The target was a small, largely helical prophage protein. Its binding site ran along its helices and their adjoining loops, where a strip of nonpolar side chains lay among charged ones.

Target sequence: MTEANLQRNNYEGLCLAPDSFANNIHDLLCAVVVLQMSDNDAIKRTGDEVLEFARCYAEAAAEKELSS

The starting design was a 93-residue minibinder: PEKLTFEEIMAVLMAKLQGILAQAEEEEDEEGVENLRFRLNIMKFIYTELQEELKEDGEDYEEEFEEFKEMLEKVEEKIKEKREEVKEKEEAQ

Backbone model:
């Protein structure tokens, strides 16, 4: 994941500390599951967008580990 | 797989937001408050995307989203208060 991708998403307060990261990923994935349980295509697409955000967040955490 | 209605999904999201509010009332350190801010921003992201996607499909749930928006604002205000409380505590030492 690149810094440009994070800046483009513009999410304040990205927390990359290991304990917070695990809890935050759990929250994100729970939301994805709930959204994807819908029959509504718009709501399912929202789930896909939350999943993509979660992927970018995890990528940022992984890149931080490699650069430390 | 089990299916959820829009009403059930919004109830789950509202419950998560209420949980953030409850934790904000008890939070005493800066790291905890910043993590709650991040969780709030996740809920704001979900709210925004959900509203946009439903609107693109021509669906309008304005009343249901208004209640959620009011809770978002309430949680945001509480976290802002807590950030200031934690800051004042550290300066008073």
């Amino acid at each position: 994941m690149t810094e440009a991708n994070l800046q483009r998403n513009n999410y304040e307060g990205l927390c990359l500390a290991p304990d917070s990261f695990a809890n935050n990923i759990h929250d994100l994935l729970c939301a994805v599951v709930v959204l994807q349980m819908s029959d509504n295509d718009a709501i399912k697409r929202t789930g896909d967008e939350v999943l993509e955000f979660a992927r970018c967040y995890a990528e940022a955490a992984a890149e931080k580990e490699l650069s430390s | 797989p089990e299916k959820l209605t829009f009403e059930e999904i919004m109830a789950v999201l509202m419950a998560k937001l209420q949980g953030i509010l409850a934790q904000a009332e008890e939070e005493e350190d800066e790291e905890g408050v910043e993590n709650l801010r991040f969780r709030l921003n996740i809920m704001k992201f979900i709210y925004t995307e959900l509203q946009e996607e439903l609107k693109e499909d021509g669906e309008d749930y304005e009343e249901e989203f208004e209640e959620f928006k009011e809770m978002l604002e309430k949680v945001e205000e509480k976290i802002k208060e807590k950030r200031e409380e934690v800051k004042e505590k550290e300066e008073a030492q």

The binder's first helix rested on target V34 and I43, while its second ran from target L14 and N24 past F53 and E49 to A42. Each variant was made from the incumbent, the best design so far, and compared with it. All structures and outcomes were computed, not measured by experiment. Residues belong to the binder unless marked as the target's.

## Variant 1: I9A/L54N/E59S

I9 lay against target V34 and I43, L54 touched target A42 and I43, and E59 hydrogen-bonded to target N40. These mutations were predicted to disfavor binding strongly, and the starting design stayed. No reliable complex emerged. Stripping nonpolar surface from around target I43 was a plausible cause, though the three effects could not be separated.

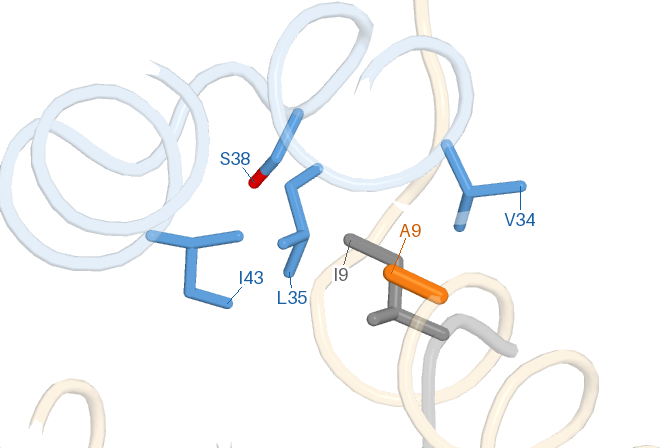
I9A is shown with the old side chain in gray, the new one in orange, and target V34, L35, S38 and I43 in blue. Here and below, any dashes link polar atoms that lie close in one sampled model; a bond that most other predictions lack is treated as absent in the text.

## Variant 2: P1S/Y47Q/E49L

P1 and Y47 had no lasting contacts, while binder E49 sat against the like-charged target E49. The mutations were expected to improve binding, and this variant became the incumbent. L49 still touched target E49, and L50 gained target L35. Leucine probably helped by keeping the contact while removing the repulsion between two carboxylates.

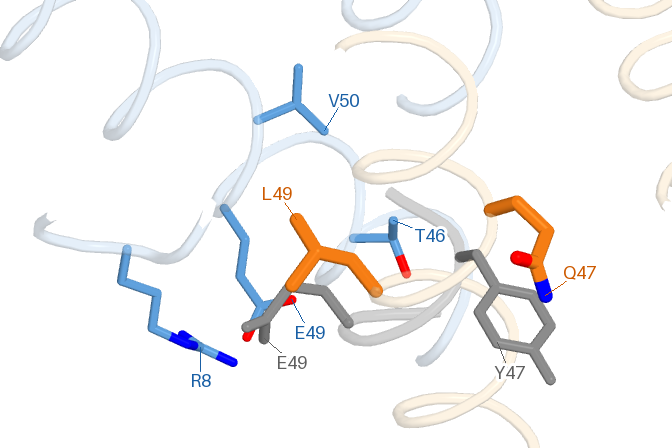
E49L and Y47Q are shown with target R8, T46, E49 and V50.

## Variant 3: L13F/Q18E/E53R

L13 grazed target A31, and Q18 had no steady partner. E53 touched target A42 and paired with target R45, but also lay near target E49. Following these mutations, the binder was predicted to bind more strongly, and all three were kept. F13 spread over target A31, V34 and L35, and R53 formed a salt bridge with target E49. Both a better-filled nonpolar patch and a better charge match may have contributed.

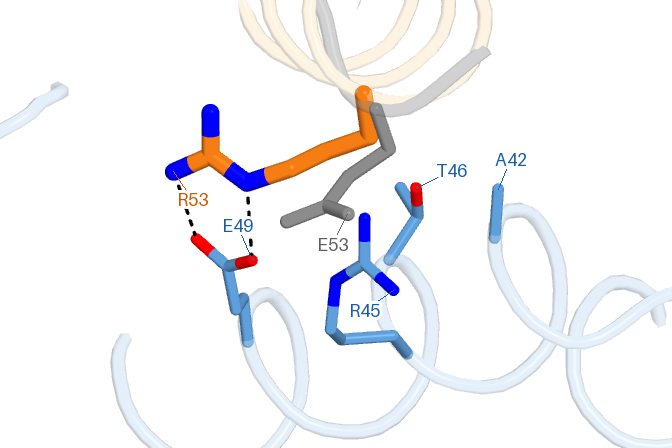
E53R is shown with target A42, R45, T46 and E49.

## Variant 4: D29A/I42A/D57E

D29 had no regular contact, I42 touched target L14, N24, D27 and L28, and D57 met target A42 and paired with target R45. The predicted influence on binding was roughly neutral, so the incumbent stayed. A42 only brushed target L28, and E57 lost the salt bridge. New contacts from F38 to target N24 and F53 may have compensated.

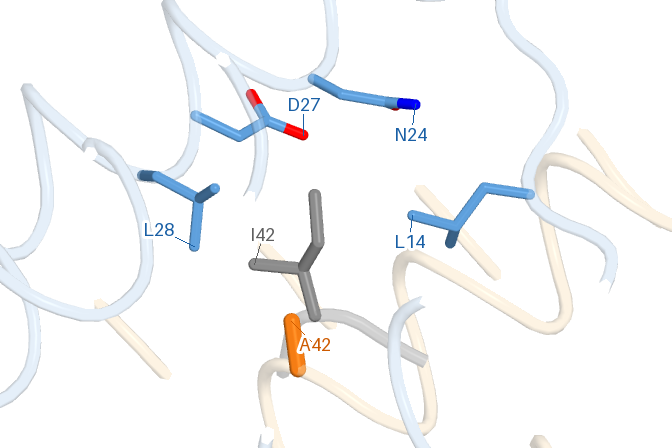
I42A is shown with target L14, N24, D27 and L28.

## Variant 5: E2L/K44R/I46T

E2 rested on target M37, K44 had no steady partner, and I46 lightly touched target A31 and V50. The mutations were expected to weaken binding and were dropped. L2 kept target M37, and T46 grazed target L35 and V50. The contacts explained little, although a hydroxyl may have been costly in such nonpolar surroundings.

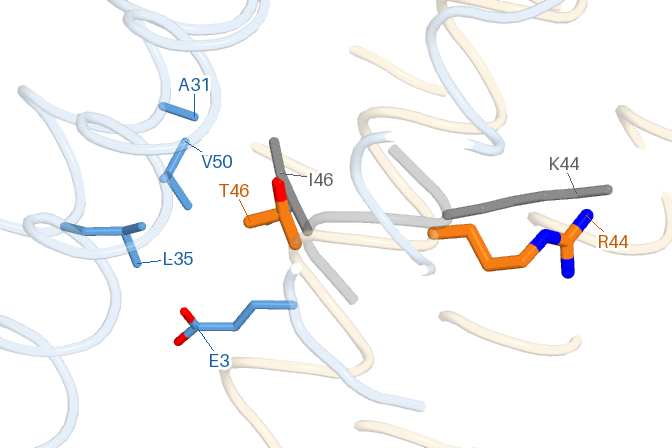
I46T and K44R are shown with target E3, A31, L35 and V50.

## Variant 6: K3R/K16I/F38S

K3 touched target D39, K16 paired with target D27, and F38 covered target G13, L14, C15 and S20. After these mutations, the binder was predicted to bind about as strongly as before, and the incumbent remained. R3 kept its contact, I16 lost the salt bridge, and S38 merely skimmed the target. Neither that bridge nor the aromatic ring appeared essential.

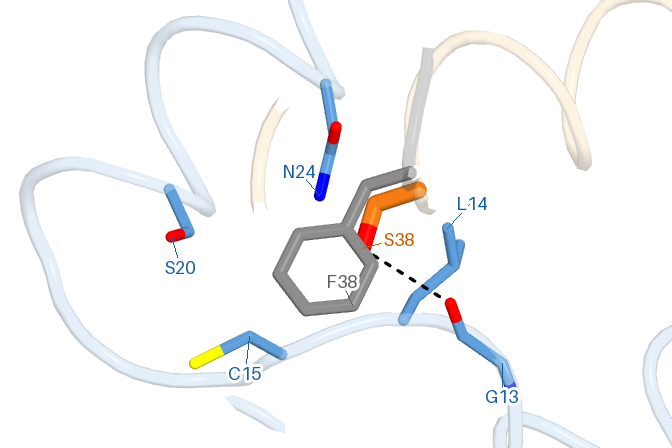
F38S is shown with target G13, L14, C15, S20 and N24.

## Variant 7: K16R/R53L/D57F

K16, R53 and D57 formed salt bridges with target D27, E49 and R45, respectively. Replacing them disfavored binding in the model, and the variant was set aside. R16 hydrogen-bonded to the backbone of target D27, while L53 and F57 both leaned on target A42. Nonpolar contact with a small alanine was probably a poor exchange for polar interactions along this charged stretch.

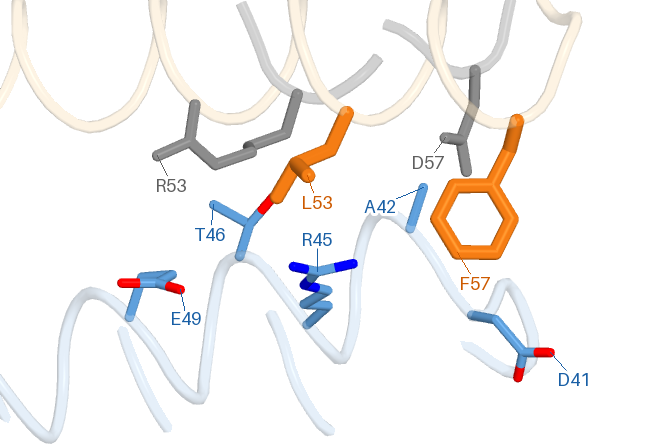
R53L and D57F are shown with target A42, R45, T46 and E49.

## Variant 8: F38R/F45K/L50S

F38 covered the loop around target L14, F45 touched target L6 and F53, and L50 nestled among target L35, I43 and T46. The mutations were expected to weaken binding greatly and were discarded. The binder shifted, with R38 still on target L14, K45 on target F53, and S50 scarcely reaching its neighbors. Losing three hydrophobic side chains likely loosened the second helix's seating.

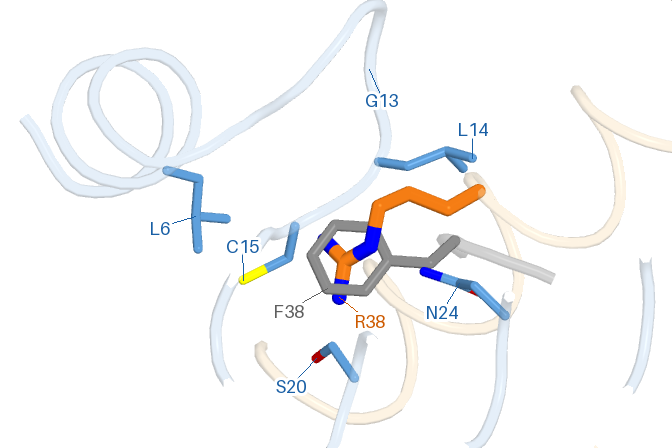
F38R is shown with target G13, L14, C15 and S20.

## Variant 9: K3E/L4Y/L50N

K3 lay against target D39, L4 held target M37 through packing and a backbone hydrogen bond, and L50 met target L35, I43 and T46. Following these mutations, predicted binding was far weaker, and the incumbent stood. The binder could not be placed reliably. A polar residue at position 50 was again suspect, as was an acid beside target D39.

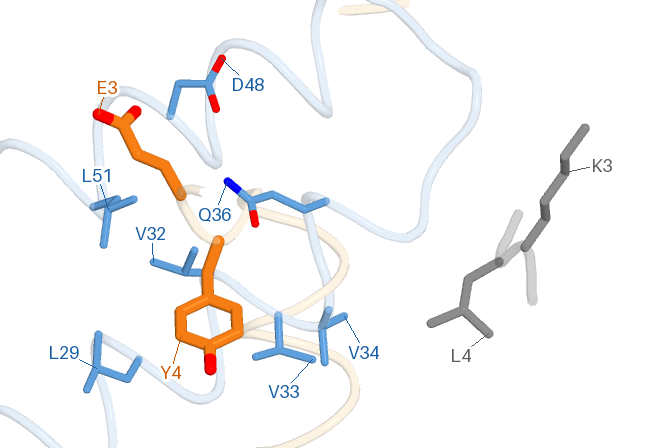
L4Y and K3E are overlaid on the incumbent's pose, with target V32, V33, V34 and Q36.

## Variant 10: L54F/E56Q/D57N

L54 touched target I43, E56 grazed target R45, and D57 formed a salt bridge with that arginine. The mutations were computed to disfavor binding and were not kept. F54 reached target A42 and I43, but N57 lost the bridge and F13 lost target V34. Since variant 4 had tolerated losing that bridge, the bulkier ring may have shared the blame.

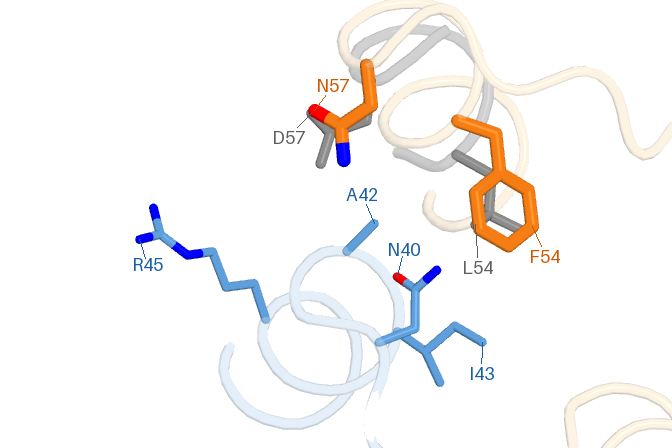
L54F and D57N are shown with target N40, A42, I43 and R45.

## Variant 11: F6I/I46H/E56D

F6 rested on target I43, I46 brushed target A31 and V50, and E56 just reached target R45. This set was expected to weaken binding severely and was rejected. No dependable arrangement was found. As with threonine earlier, a more polar side chain at position 46 may have suited its nonpolar neighbors poorly.

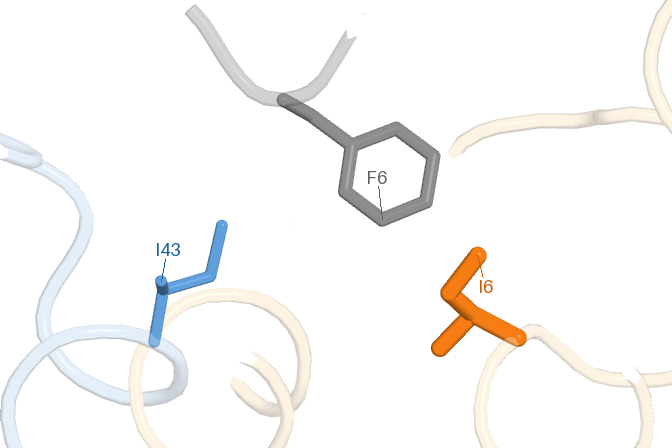
F6I is overlaid on the incumbent's pose, with target I43.

## Variant 12: K44R/L50Q/R53N

K44 had no lasting contact, L50 sat among target L35, I43 and T46, and R53 paired with target E49. With these mutations, the binder was predicted to bind much more weakly, leaving the incumbent in place. The complex was too uncertain to read. Another polar replacement of L50 strengthened the inference that this position needed a hydrophobic side chain.

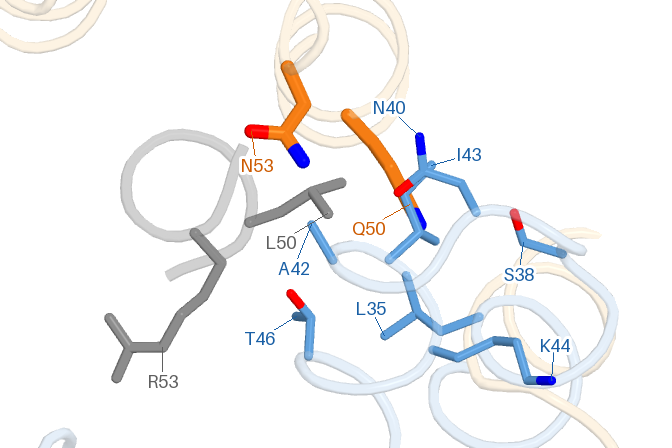
R53N and L50Q are overlaid on the incumbent's pose, with target L35, A42, I43 and T46.

## Variant 13: I9V/I42G/R53N

I9 touched target V34, I42 lay on target L14, N24, D27 and L28, and R53 paired with target E49. The mutations had an approximately neutral influence on modelled binding and were not carried forward. V9 kept target V34, and the G42 backbone hydrogen-bonded to target Y11. N53 made hydrogen bonds to target R45, T46 and E49, perhaps replacing the salt bridge. Its tolerance here pointed toward L50Q as the main problem in variant 12.

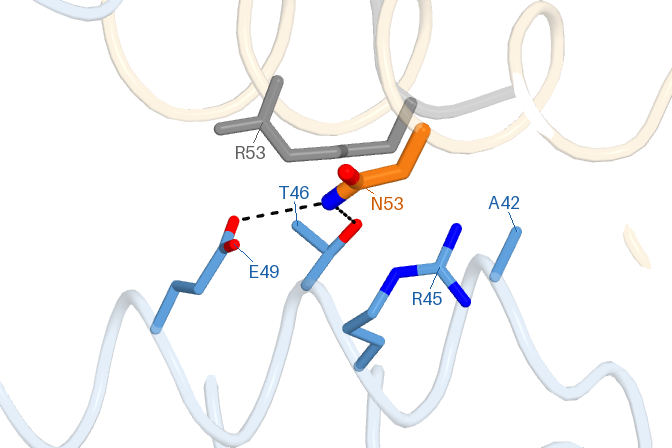
R53N is shown with target A42, R45, T46 and E49.

## Variant 14: K3P/F13S/E59G

K3 touched target D39, F13 covered target A31, V34 and L35, and E59 hydrogen-bonded to target N40. The mutations were expected to weaken binding sharply and were dropped. P3 kept its contact, but S13 and G59 lost theirs, and the binder moved. Serine was probably too small and polar for the patch that phenylalanine had covered.

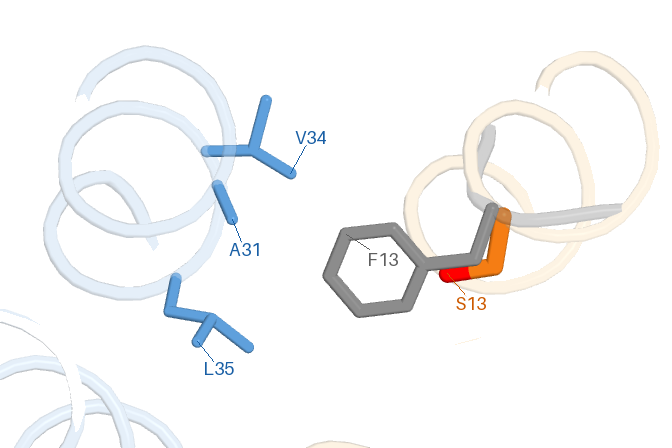
F13S is shown with target A31, V34 and L35.

## Variant 15: V12K/K44R/L54Y

V12 lay against target V34 and L54 against target I43, while K44 had no steady partner. Following these mutations, computed binding was far weaker, and the incumbent held. K12 and Y54 kept the same partners, but I42 lost target L14 and N24, and K3 approached the like-charged target K44. A charge against valine and a bulky ring at position 54 could each have strained the fit.

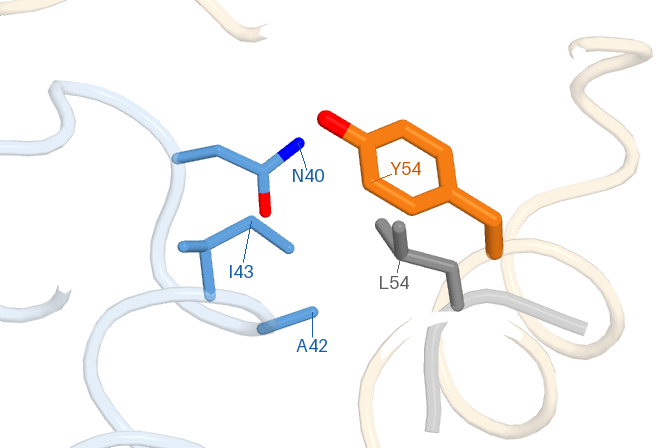
L54Y is shown with target N40, A42 and I43.

## Variant 16: F6L/F13Y/L49R

F6 touched target I43, F13 covered target A31, V34 and L35, and L49 met target T46 and E49. The combination was predicted to disfavor binding and was not adopted. L6 kept its partner, while Y13 hydrogen-bonded to the backbone of target A31 but lost target V34. R49 gained a salt bridge to target E49, which poorer packing along the first helix may have outweighed.

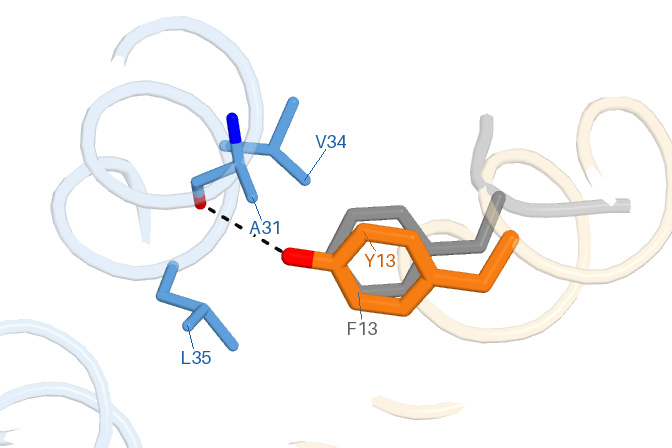
F13Y is shown with target A31, V34 and L35.

## Variant 17: I9V/F45Y/L49K

I9 touched target V34, F45 met target L6 and F53, and L49 rested on target T46 and E49. The mutations were expected to improve binding, and this variant became the incumbent. V9 reached target V34 and I43, Y45 lay on target V50 and F53, and K49 formed a salt bridge with target E49. Lysine plausibly combined leucine's packing with a complementary charge, although no single mutation could be credited.

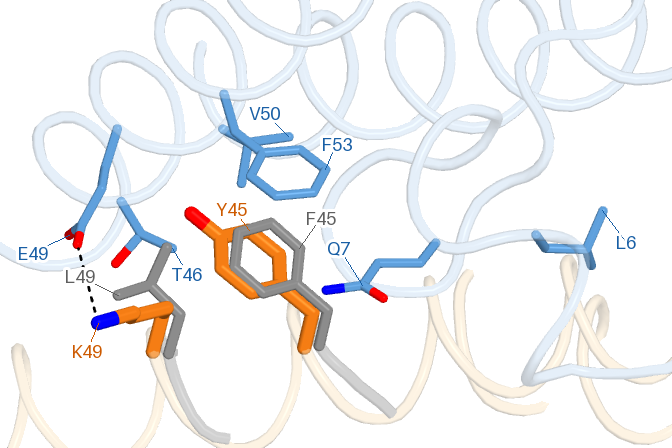
F45Y and L49K are shown with target T46, E49, V50 and F53.

## Variant 18: K3R/V9A/E56I

K3 touched target D39, V9 sat on target V34 and I43, and E56 grazed target R45. After these mutations, the binder was predicted to bind far more weakly, so none was kept. No trustworthy complex was obtained. K3R had been tolerated in variant 6, whereas alanine at position 9 echoed variant 1, suggesting that a methyl group was too small there.

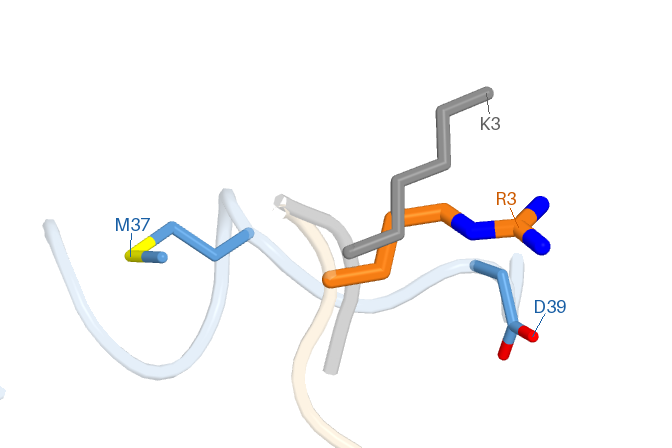
K3R is shown with target M37 and D39.

## Variant 19: F6Y/I46R/D57F

F6 rested on target I43, I46 brushed target A31 and V50, and D57 touched target A42 and paired with target R45. The mutations heavily disfavored predicted binding and were discarded. The binder's placement was unresolved. A large charged residue in the nonpolar surroundings of position 46 was a likely cause, though the other mutations also altered interface residues.

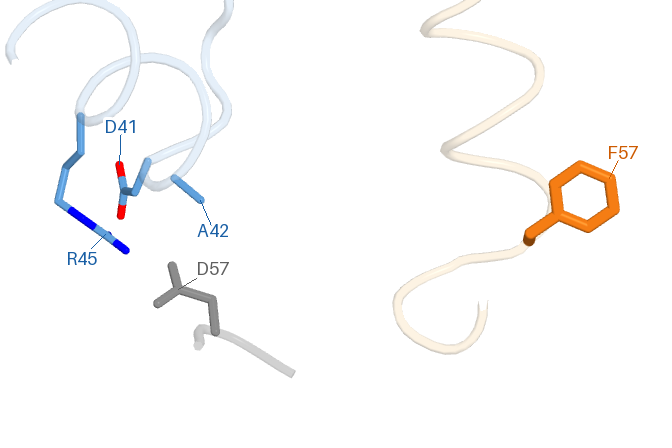
D57F is overlaid on the incumbent's pose, with target D41, A42 and R45.

## The final design

The best design overall was variant 17: SEKLTFEEVMAVFMAKLEGILAQAEEEEDEEGVENLRFRLNIMKYIQTKLQERLKEDGEDYEEEFEEFKEMLEKVEEKIKEKREEVKEKEEAQ

It carried P1S/I9V/L13F/Q18E/F45Y/Y47Q/E49K/E53R, accumulated through variants 2, 3 and 17. Its interface was modelled with confidence, and its predicted binding was far better than that of the starting design.

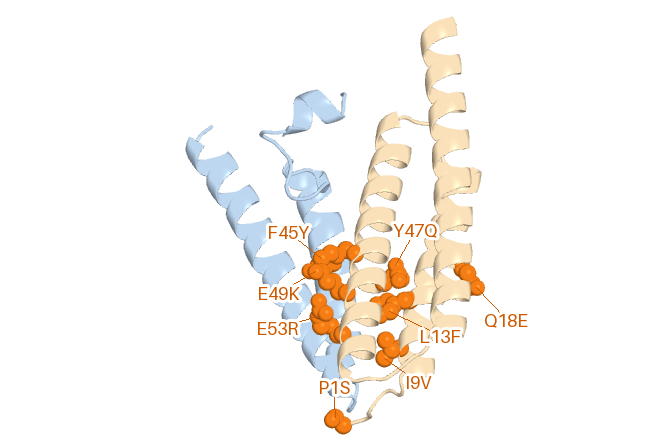
The final complex is shown with the target in pale blue, the binder in pale orange, and side chains that differ from the start as orange spheres.

## What the target wanted

The predictions favored a hydrophobic core against target A31, V34, L35 and I43. This meant phenylalanine at binder positions 6 and 13, valine or isoleucine at 9, valine at 12, isoleucine at 46, and leucine at 50 and 54, with an aromatic ring at 45 against target F53. Beside target E49, they favored lysine at 49 and arginine at 53 over the original acids, with asparagine apparently tolerable at 53. The best design also kept D57 and E59 facing target R45 and N40.

Positions 38 and 42 accepted small residues despite their broad contacts, whereas every variant that altered the lightly touching I46 fared worse. Because mutations came in groups, these preferences remained inferences. Taken together, the predictions argued against polar or charged residues at 12, 13, 46 and 50, alanine at 9, aromatic or polar replacements at 54, and nonpolar residues at both 53 and 57.